Side-chain swaps in a nanobody against a YciI family protein

The target was a YciI family protein from Alphaproteobacteria, possibly a single domain of it, with this sequence: MHDQSTNQRADPADMAEVERLKALMLKKPYFMMTRTMLDPARMPEVMLQHYRWVIGLEKANKILLSGPVSDKAGKPGAGVTIFRAESFEEAEAMADADPFVSFGAVTYTMQRWQLNEGRITLQFDLSDQSCVIS

The site was largely helical, with neighbouring loops and a strand at its edges. The binder was a 114-residue nanobody, numbered here sequentially along the chain and not by an antibody scheme. It began as: QVQLVESGGGLVQVGGSLRLSCVVSGSISRIYSMGWYRQAPGKRREMVADINRAGATLYAGSVKGRFTISRDNAKKTSYLQMNNVKPEDTGVYYCRLASPEIYWGQGTQVTVSS

Structure prediction before any mutation:
């Protein structure tokens, strides 16, 4: 009787293909700030200052992506911001300046985030000079 | 054990001035902001002023132009300068500290008399 098992450790051919796929990827490092509520009543009081802060950093090319989050029930969370930074120290200095953080509406965690995959599509129609991002 | 000690409360005449102080004692890793809230009898506690580590400020509309918040980072102290006080400013003033946790003082009474 042959003992044939199809469920075992990673196939060496699969691991070689993984390395080939990974070799093609962008692999660009960023820093991901994840906000957690600390004092939700403070958020409306600093909302304008927060958006000025994030848009200011976006215009300075310090933001890759940023936006609010919500849970499964639709309850708003505090948001995620992905920074262009060279170190944890640089990213944390920007995050500490977030009015949501600096006025005690939220706290945050910081993680190094490597961008490997994604797709952004830009469509331009010349008849009305419109752009659609998807 | 972090403690917030308010001082400077008391009786003040309408149109007068008063300066509140809040001193932070104990071991704390970082102070993001220091602020003042107040509560009048029968009313909810409301924000009066707050100042963050970089010196940016928040003020309630009812005190803007009359009150000034400041901080001395070396002394771990915030100050609320109350000018041109009104009867509506009467209440218990609480110091608030953000450090990713929120801390409150015990409160100091301010009474504005005519």
């Amino acid at each position: 009787m042959h003992d044939q098992s199809t469920n075992q450790r990673a196939d060496p051919a699969d691991m070689a293909e993984v390395e080939r796929l990974k070799a093609l990827m962008l692999k660009k490092p960023y820093f991901m700030m994840t906000r957690t509520m600390l004092d939700p009543a403070r958020m409306p009081e600093v909302m304008l200052q927060h958006y000025r802060w994030v848009i200011g950093l976006e215009k300075a090319n310090k933001i890759l992506l940023s936006g609010p989050v919500s849970d499964k029930a639709g309850k708003p969370g505090a948001g995620v911001t992905i920074f262009r930074a060279e170190s944890f120290e640089e990213a944390e200095a920007m995050a500490d300046a977030d009015p949501f953080v600096s006025f005690g509406a939220v706290t945050y965690t910081m993680q190094r985030w490597q961008l490997n995959e994604g797709r952004i599509t830009l469509q331009f129609d010349l008849s009305d000079q419109s752009c659609v991002i998807s | 054990q972090v403690q917030l000690v308010e001082s400077g409360g008391g009786l003040v005449q309408v149109g007068g001035s008063l300066r509140l102080s809040c001193v932070v004692s104990g071991s704390i890793s970082r102070i993001y902001s220091m602020g003042w809230y107040r509560q009048a009898p029968g009313k909810r506690r409301e924000m009066v002023a707050d100042i963050n580590r970089a010196g940016a400020t928040l003020y309630a509309g009812s005190v803007k132009g009359r009150f000034t918040i400041s901080r001395d980072n070396a002394k771990k102290t915030s100050y609320l300068q109350m000018n041109n006080v009104k009867p509506e400013d009467t209440g218990v003033y609480y110091c608030r500290l953000a450090s990713p946790e929120i801390y409150w003082g015990q409160g100091t009474q301010v009474t504005v008399s005519s």

On the target, the helices contributed R42, E45, V46, Q49, D96, V101, S102 and F103, the loops L38, D39 and G104, and the strand T107 and Y108. All structures and all gains or losses in binding were computed, and none was checked by experiment. Each mutant carried one swap and was compared with the working design, meaning the best one up to that point.

S33L, in the binder's CDR1, was predicted to be very damaging. The serine had rested against the target's F103, and the leucine mutant could not be placed on the target with confidence. Leucine often suits an aromatic neighbour, but it is much larger than serine and may not have had room.

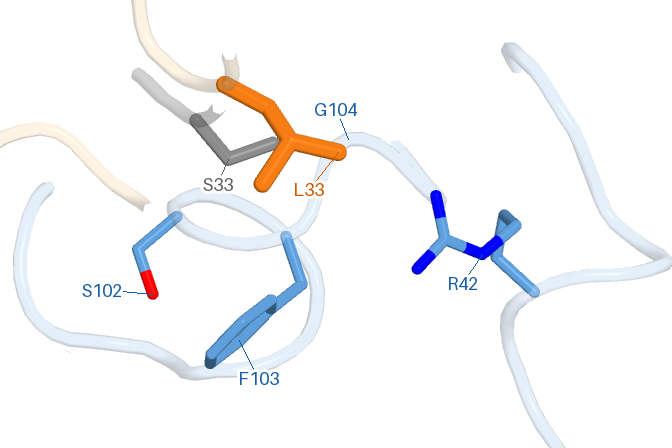
S33L beside target R42, S102, F103 and G104, with the old side chain gray, the new one orange and the target's residues blue. Here and below, any dashes link polar atoms that lie close in one sampled model; some don't hold up in repeat predictions, and the text doesn't count them.

L58Y, in CDR2, was far inferior by the score. The binder's leucine had touched target R42, V46 and F103 at once, while the tyrosine version had no reliable binding geometry. A long, rigid ring with a polar tip was probably a poor match for that mostly greasy patch.

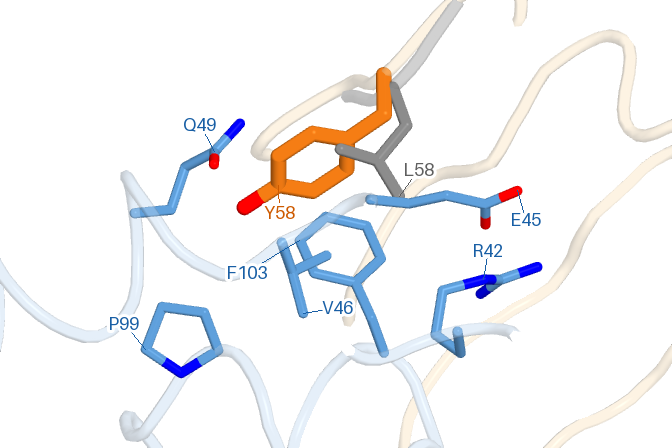
L58Y laid onto the earlier design's pose, near target R42, E45, V46 and F103.

S33R was also predicted to do severe damage, and it gave no dependable model of the complex. In place of a small side chain against target F103, it offered a long, charged one. Bulk may have been the trouble, perhaps compounded by the positive charge of the target's nearby R42.

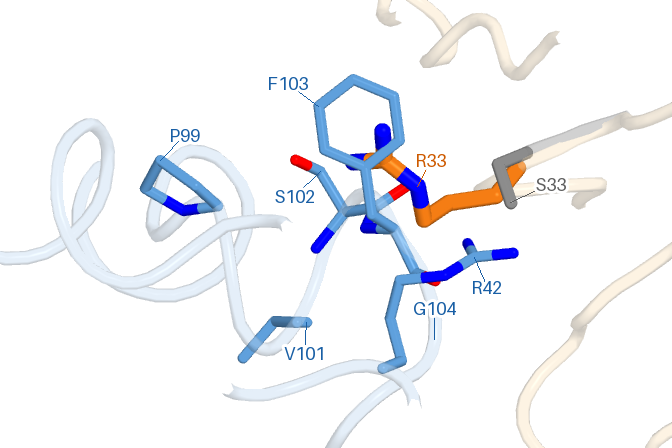
S33R overlaid on the earlier design's pose, with target R42, S102, F103 and G104.

S33T came out inferior by the score, though less drastically. Threonine keeps the hydroxyl of the binder's serine and adds only a methyl group, yet the mutant's placement was still uncertain. This suggested very little spare space beside target F103.

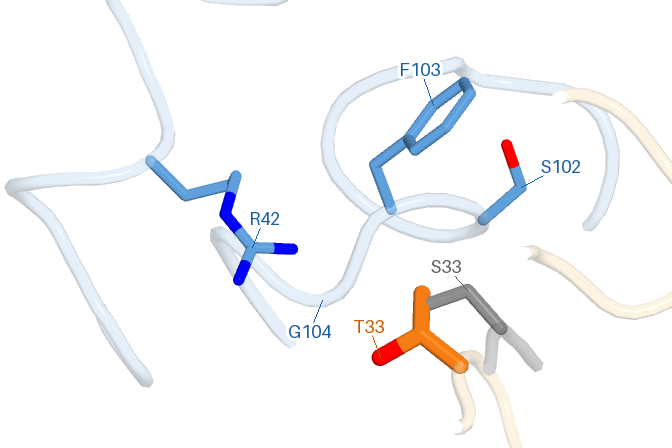
S33T with target R42, S102, F103 and G104.

For D50W, in CDR2, the prediction was heavy damage. The binder's aspartate had formed a salt bridge with target R42 and lain against F103. Tryptophan removed the negative charge and introduced the largest side chain of all, and either change could explain why no convincing complex emerged.

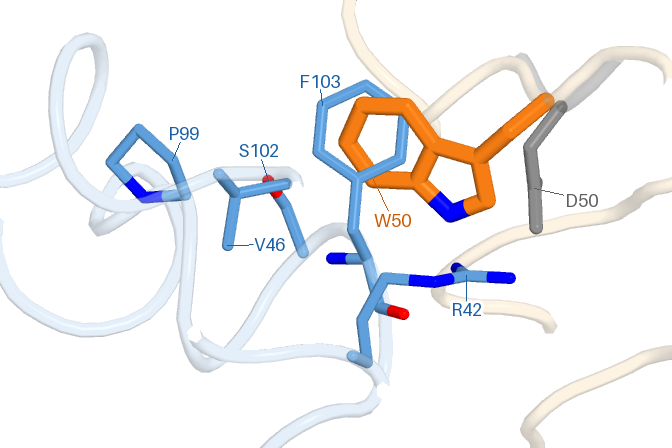
D50W placed on the earlier design's pose, among target R42, V46, S102 and F103.

S33H proved far inferior by the score. A histidine ring could in principle stack with target F103, which the serine had touched, but the model found no trustworthy arrangement. With four larger residues all losing ground, size was the simplest explanation at binder position 33.

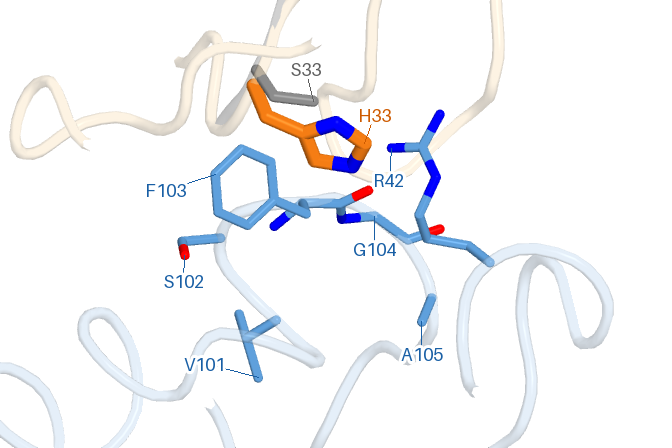
S33H superimposed on the earlier design's pose, near target R42, S102, F103 and G104.

N52Y, in CDR2, was predicted to be strongly damaging. The binder's asparagine had hydrogen-bonded to target S102 and nestled against both S102 and F103. The tyrosine mutant's position was unresolved. Tyrosine can hydrogen-bond too, but its hydroxyl lies much farther from the backbone and probably could not take over the role.

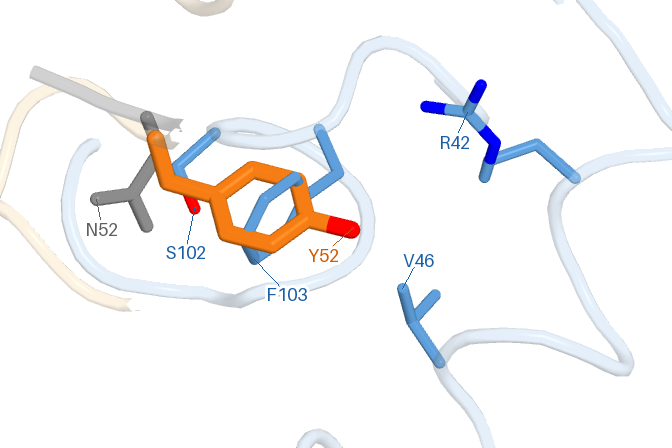
N52Y set on the earlier design's pose, with target R42, V46, S102 and F103.

By the score, L58T was much inferior, and it too lacked a credible docked structure. Threonine is shorter and more polar than leucine, so it probably could not span target R42, V46 and F103. Taken with the tyrosine result, this pointed to a need for a medium-sized hydrophobic side chain.

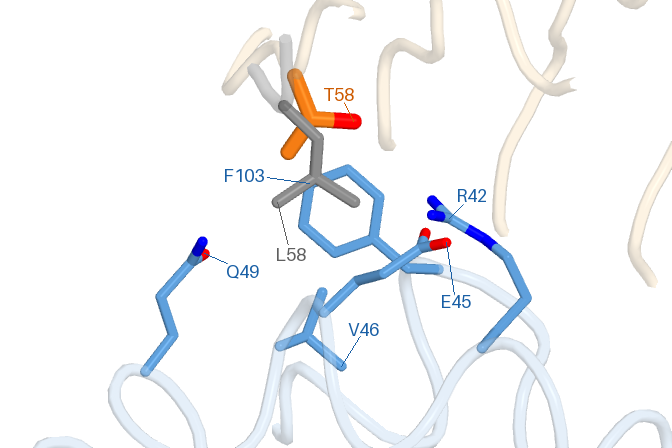
L58T near target R42, E45, V46 and F103.

Y32I, in CDR1, was predicted to be tolerated, scoring about level with the working design. The tyrosine had touched target V101 and S102, whereas isoleucine reached only S102. Elsewhere, binder R30 lost its salt bridge to target D96, and binder Y37 gained a hydrogen bond to target E45. These changes may have roughly cancelled, and the swap was not kept.

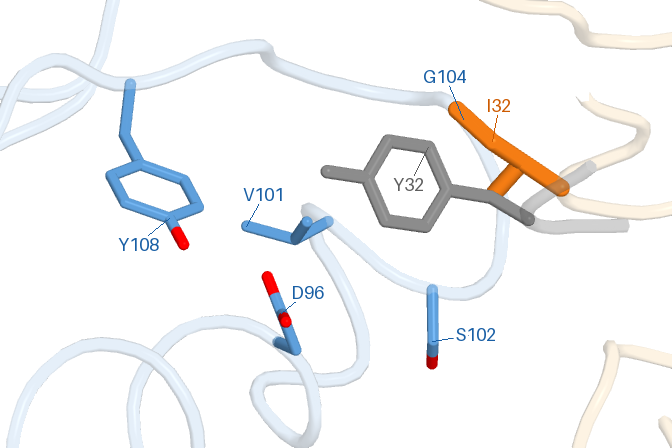
Y32I with target D96, V101 and S102.

R96Q, in CDR3, was predicted to be highly damaging. The binder's arginine had made a salt bridge with target D39 and a hydrogen bond to the backbone of G104, although it also sat near the like-charged R42. The glutamine mutant had no well-defined fit. Being shorter and neutral, glutamine would remove any repulsion, but the attractions it gave up apparently mattered more.

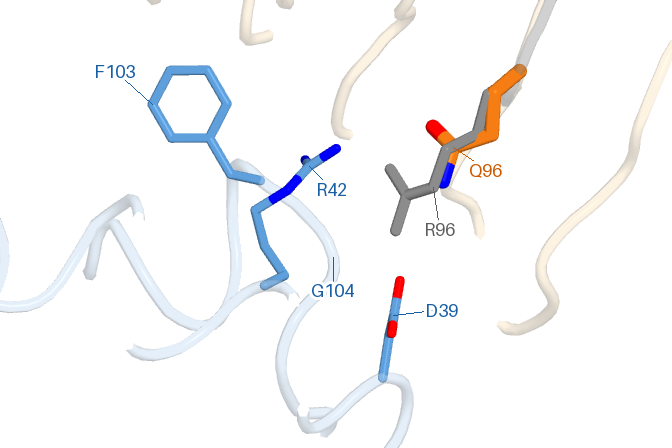
R96Q laid over the earlier design's pose, near target D39, R42, F103 and G104.

R30K, in CDR1, was superior by the score and became the working design. Lysine kept the salt bridge that arginine had made with target D96. Binder Y32 now leaned on D96 as well, while binder M47 lost touch with target E45. The more compact charged tip of lysine may have let CDR1 settle more closely around the aspartate.

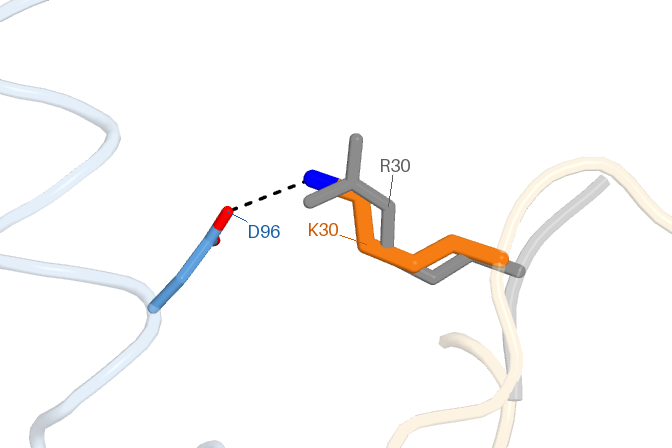
R30K and target D96.

N52A, made on this new background, was predicted to be damaging. Alanine still touched target F103, but the asparagine's hydrogen bond and packing with S102 were both gone. The complex otherwise held together in the model, suggesting that a small residue fitted here and that the link to S102 had real value.

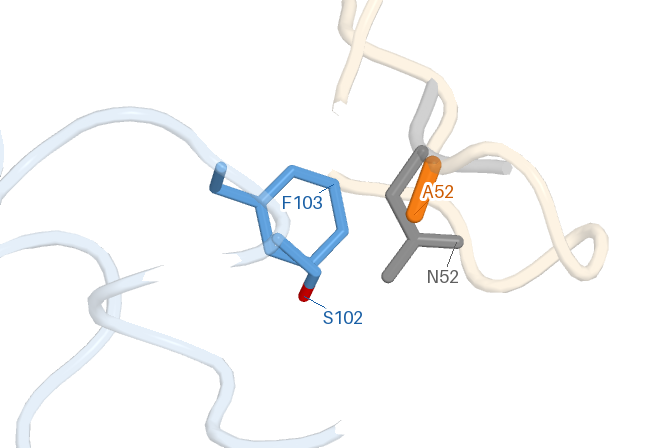
N52A beside target S102 and F103.

D50E was inferior by the score. Glutamate preserved the charge and the contact with target F103, yet the salt bridge to R42 disappeared. Binder L58 also lost contact with R42 while binder M47 gained it, and binder Y32 gave up its hydrogen bond and packing with target D96. One extra methylene seemed enough to misplace the carboxylate and disturb the wider interface.

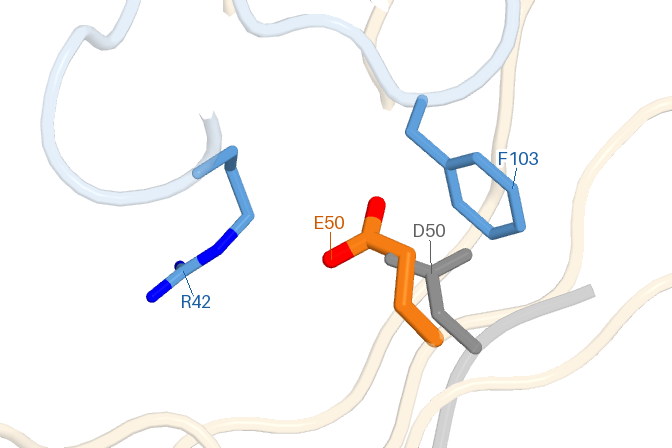
D50E with target R42 and F103.

E101R, in CDR3, was predicted to be advantageous and joined R30K in the working design. Both the old glutamate and the new arginine only grazed target L38, so direct contacts did not explain the gain. Reversing the charge might have helped at longer range, since the acidic D39 follows L38 in the target, but no new salt bridge appeared.

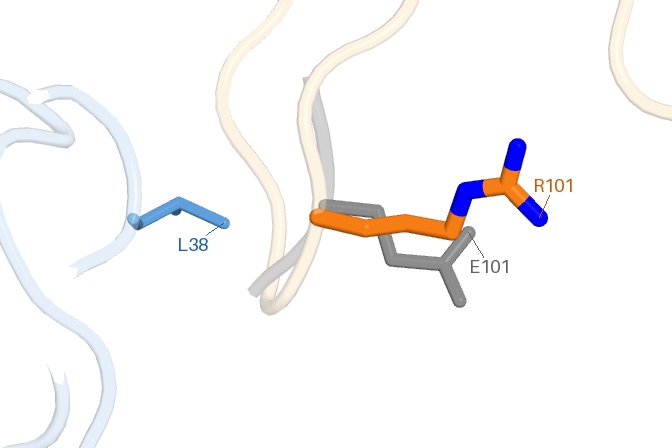
E101R near target L38.

With N52M, the predicted damage was large, and the binder could not be reliably positioned. Methionine is flexible and often packs well on aromatic rings such as target F103. However, it is longer than asparagine and has no amide with which to reproduce the hydrogen bond to target S102.

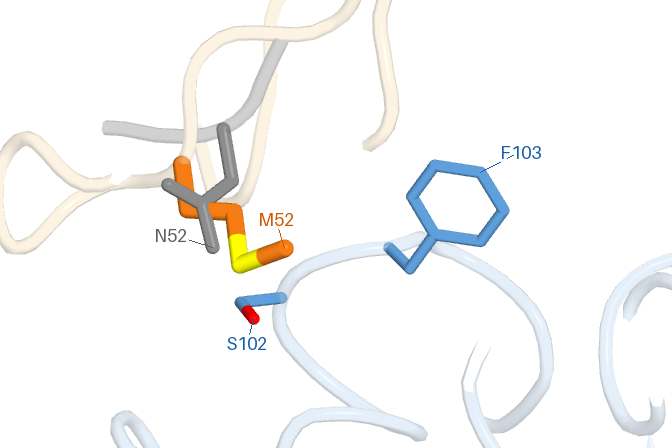
N52M next to target S102 and F103.

K30R, which restored the binder's original residue, was inferior by the score. Lysine had held a salt bridge with target D96, while arginine now made only marginal contact with it. Arginine had formed that bridge in the starting design, so it was capable of doing so, but both comparisons favored lysine.

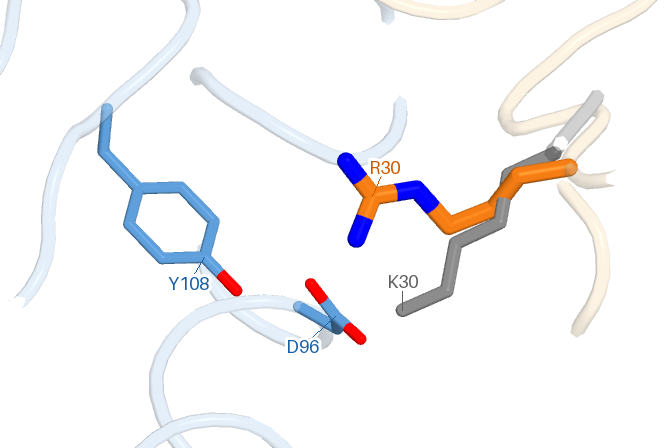
K30R with target D96 and Y108.

P100R, in CDR3, was superior by the score and was carried forward with R30K and E101R. Proline and arginine alike merely brushed target L38 and T107, leaving the contacts with little to say about why. Added positive charge or a less constrained loop backbone could have contributed, and this swap could not separate the two.

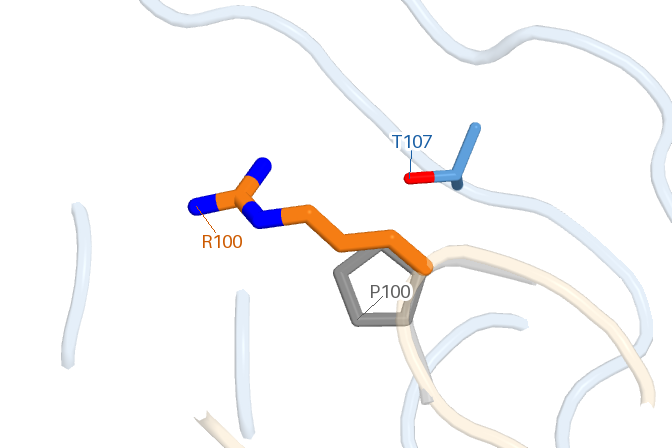
P100R near target T107.

N52L was predicted to be severely damaging and yielded no firm model of the complex. Leucine is close to asparagine in size and shape but cannot hydrogen-bond to target S102. It fared worse than alanine, as had methionine and tyrosine, which suggested that losing the amide was costly and that replacing it with a bulky, less polar group cost more still.

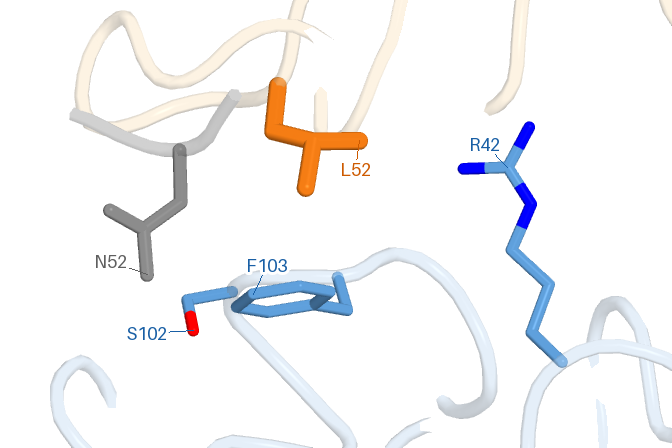
N52L among target R42, S102 and F103.

The best design overall combined R30K, P100R and E101R. It was far superior to the start by the score, although its predicted interface was only moderately confident. Its sequence was: QVQLVESGGGLVQVGGSLRLSCVVSGSISKIYSMGWYRQAPGKRREMVADINRAGATLYAGSVKGRFTISRDNAKKTSYLQMNNVKPEDTGVYYCRLASRRIYWGQGTQVTVSS

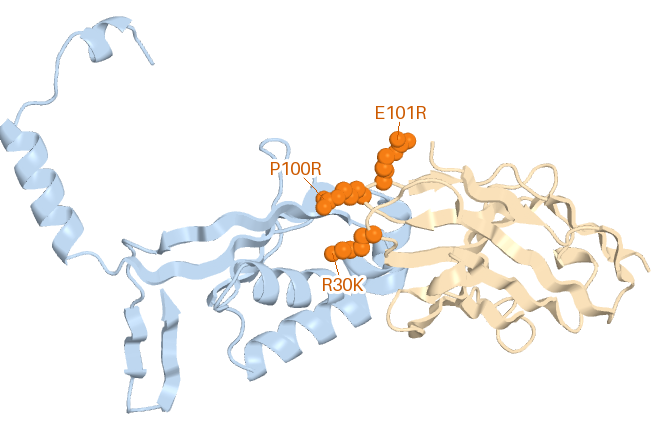
The whole final complex, with the target pale blue, the binder pale orange and the side chains that differ from the start as orange spheres.

The predictions favored a binder that surrounded the target's F103 with closely fitting side chains, supplied here by S33, D50, N52, A56 and L58. On the binder, position 33 did best as a small serine, position 52 as an asparagine able to hydrogen-bond to target S102, and position 58 as a leucine spanning target R42, V46 and F103.

Around that core, the models favored well-placed complementary charges: binder D50 against target R42, binder R96 against target D39 and the G104 backbone, and binder K30 against target D96. Binder Y37 added a hydrogen bond to target R42 and binder I102 covered target L38, though neither was varied. The room for change lay at the rim, where binder position 32 tolerated isoleucine and positions 100 and 101 favored arginine for reasons that remained unclear.

What the predictions advised against was extra bulk beside target F103, a shorter polar residue at binder position 58, removal of the amide at 52 or the arginine at 96, and any assumption that glutamate could stand in for aspartate at 50.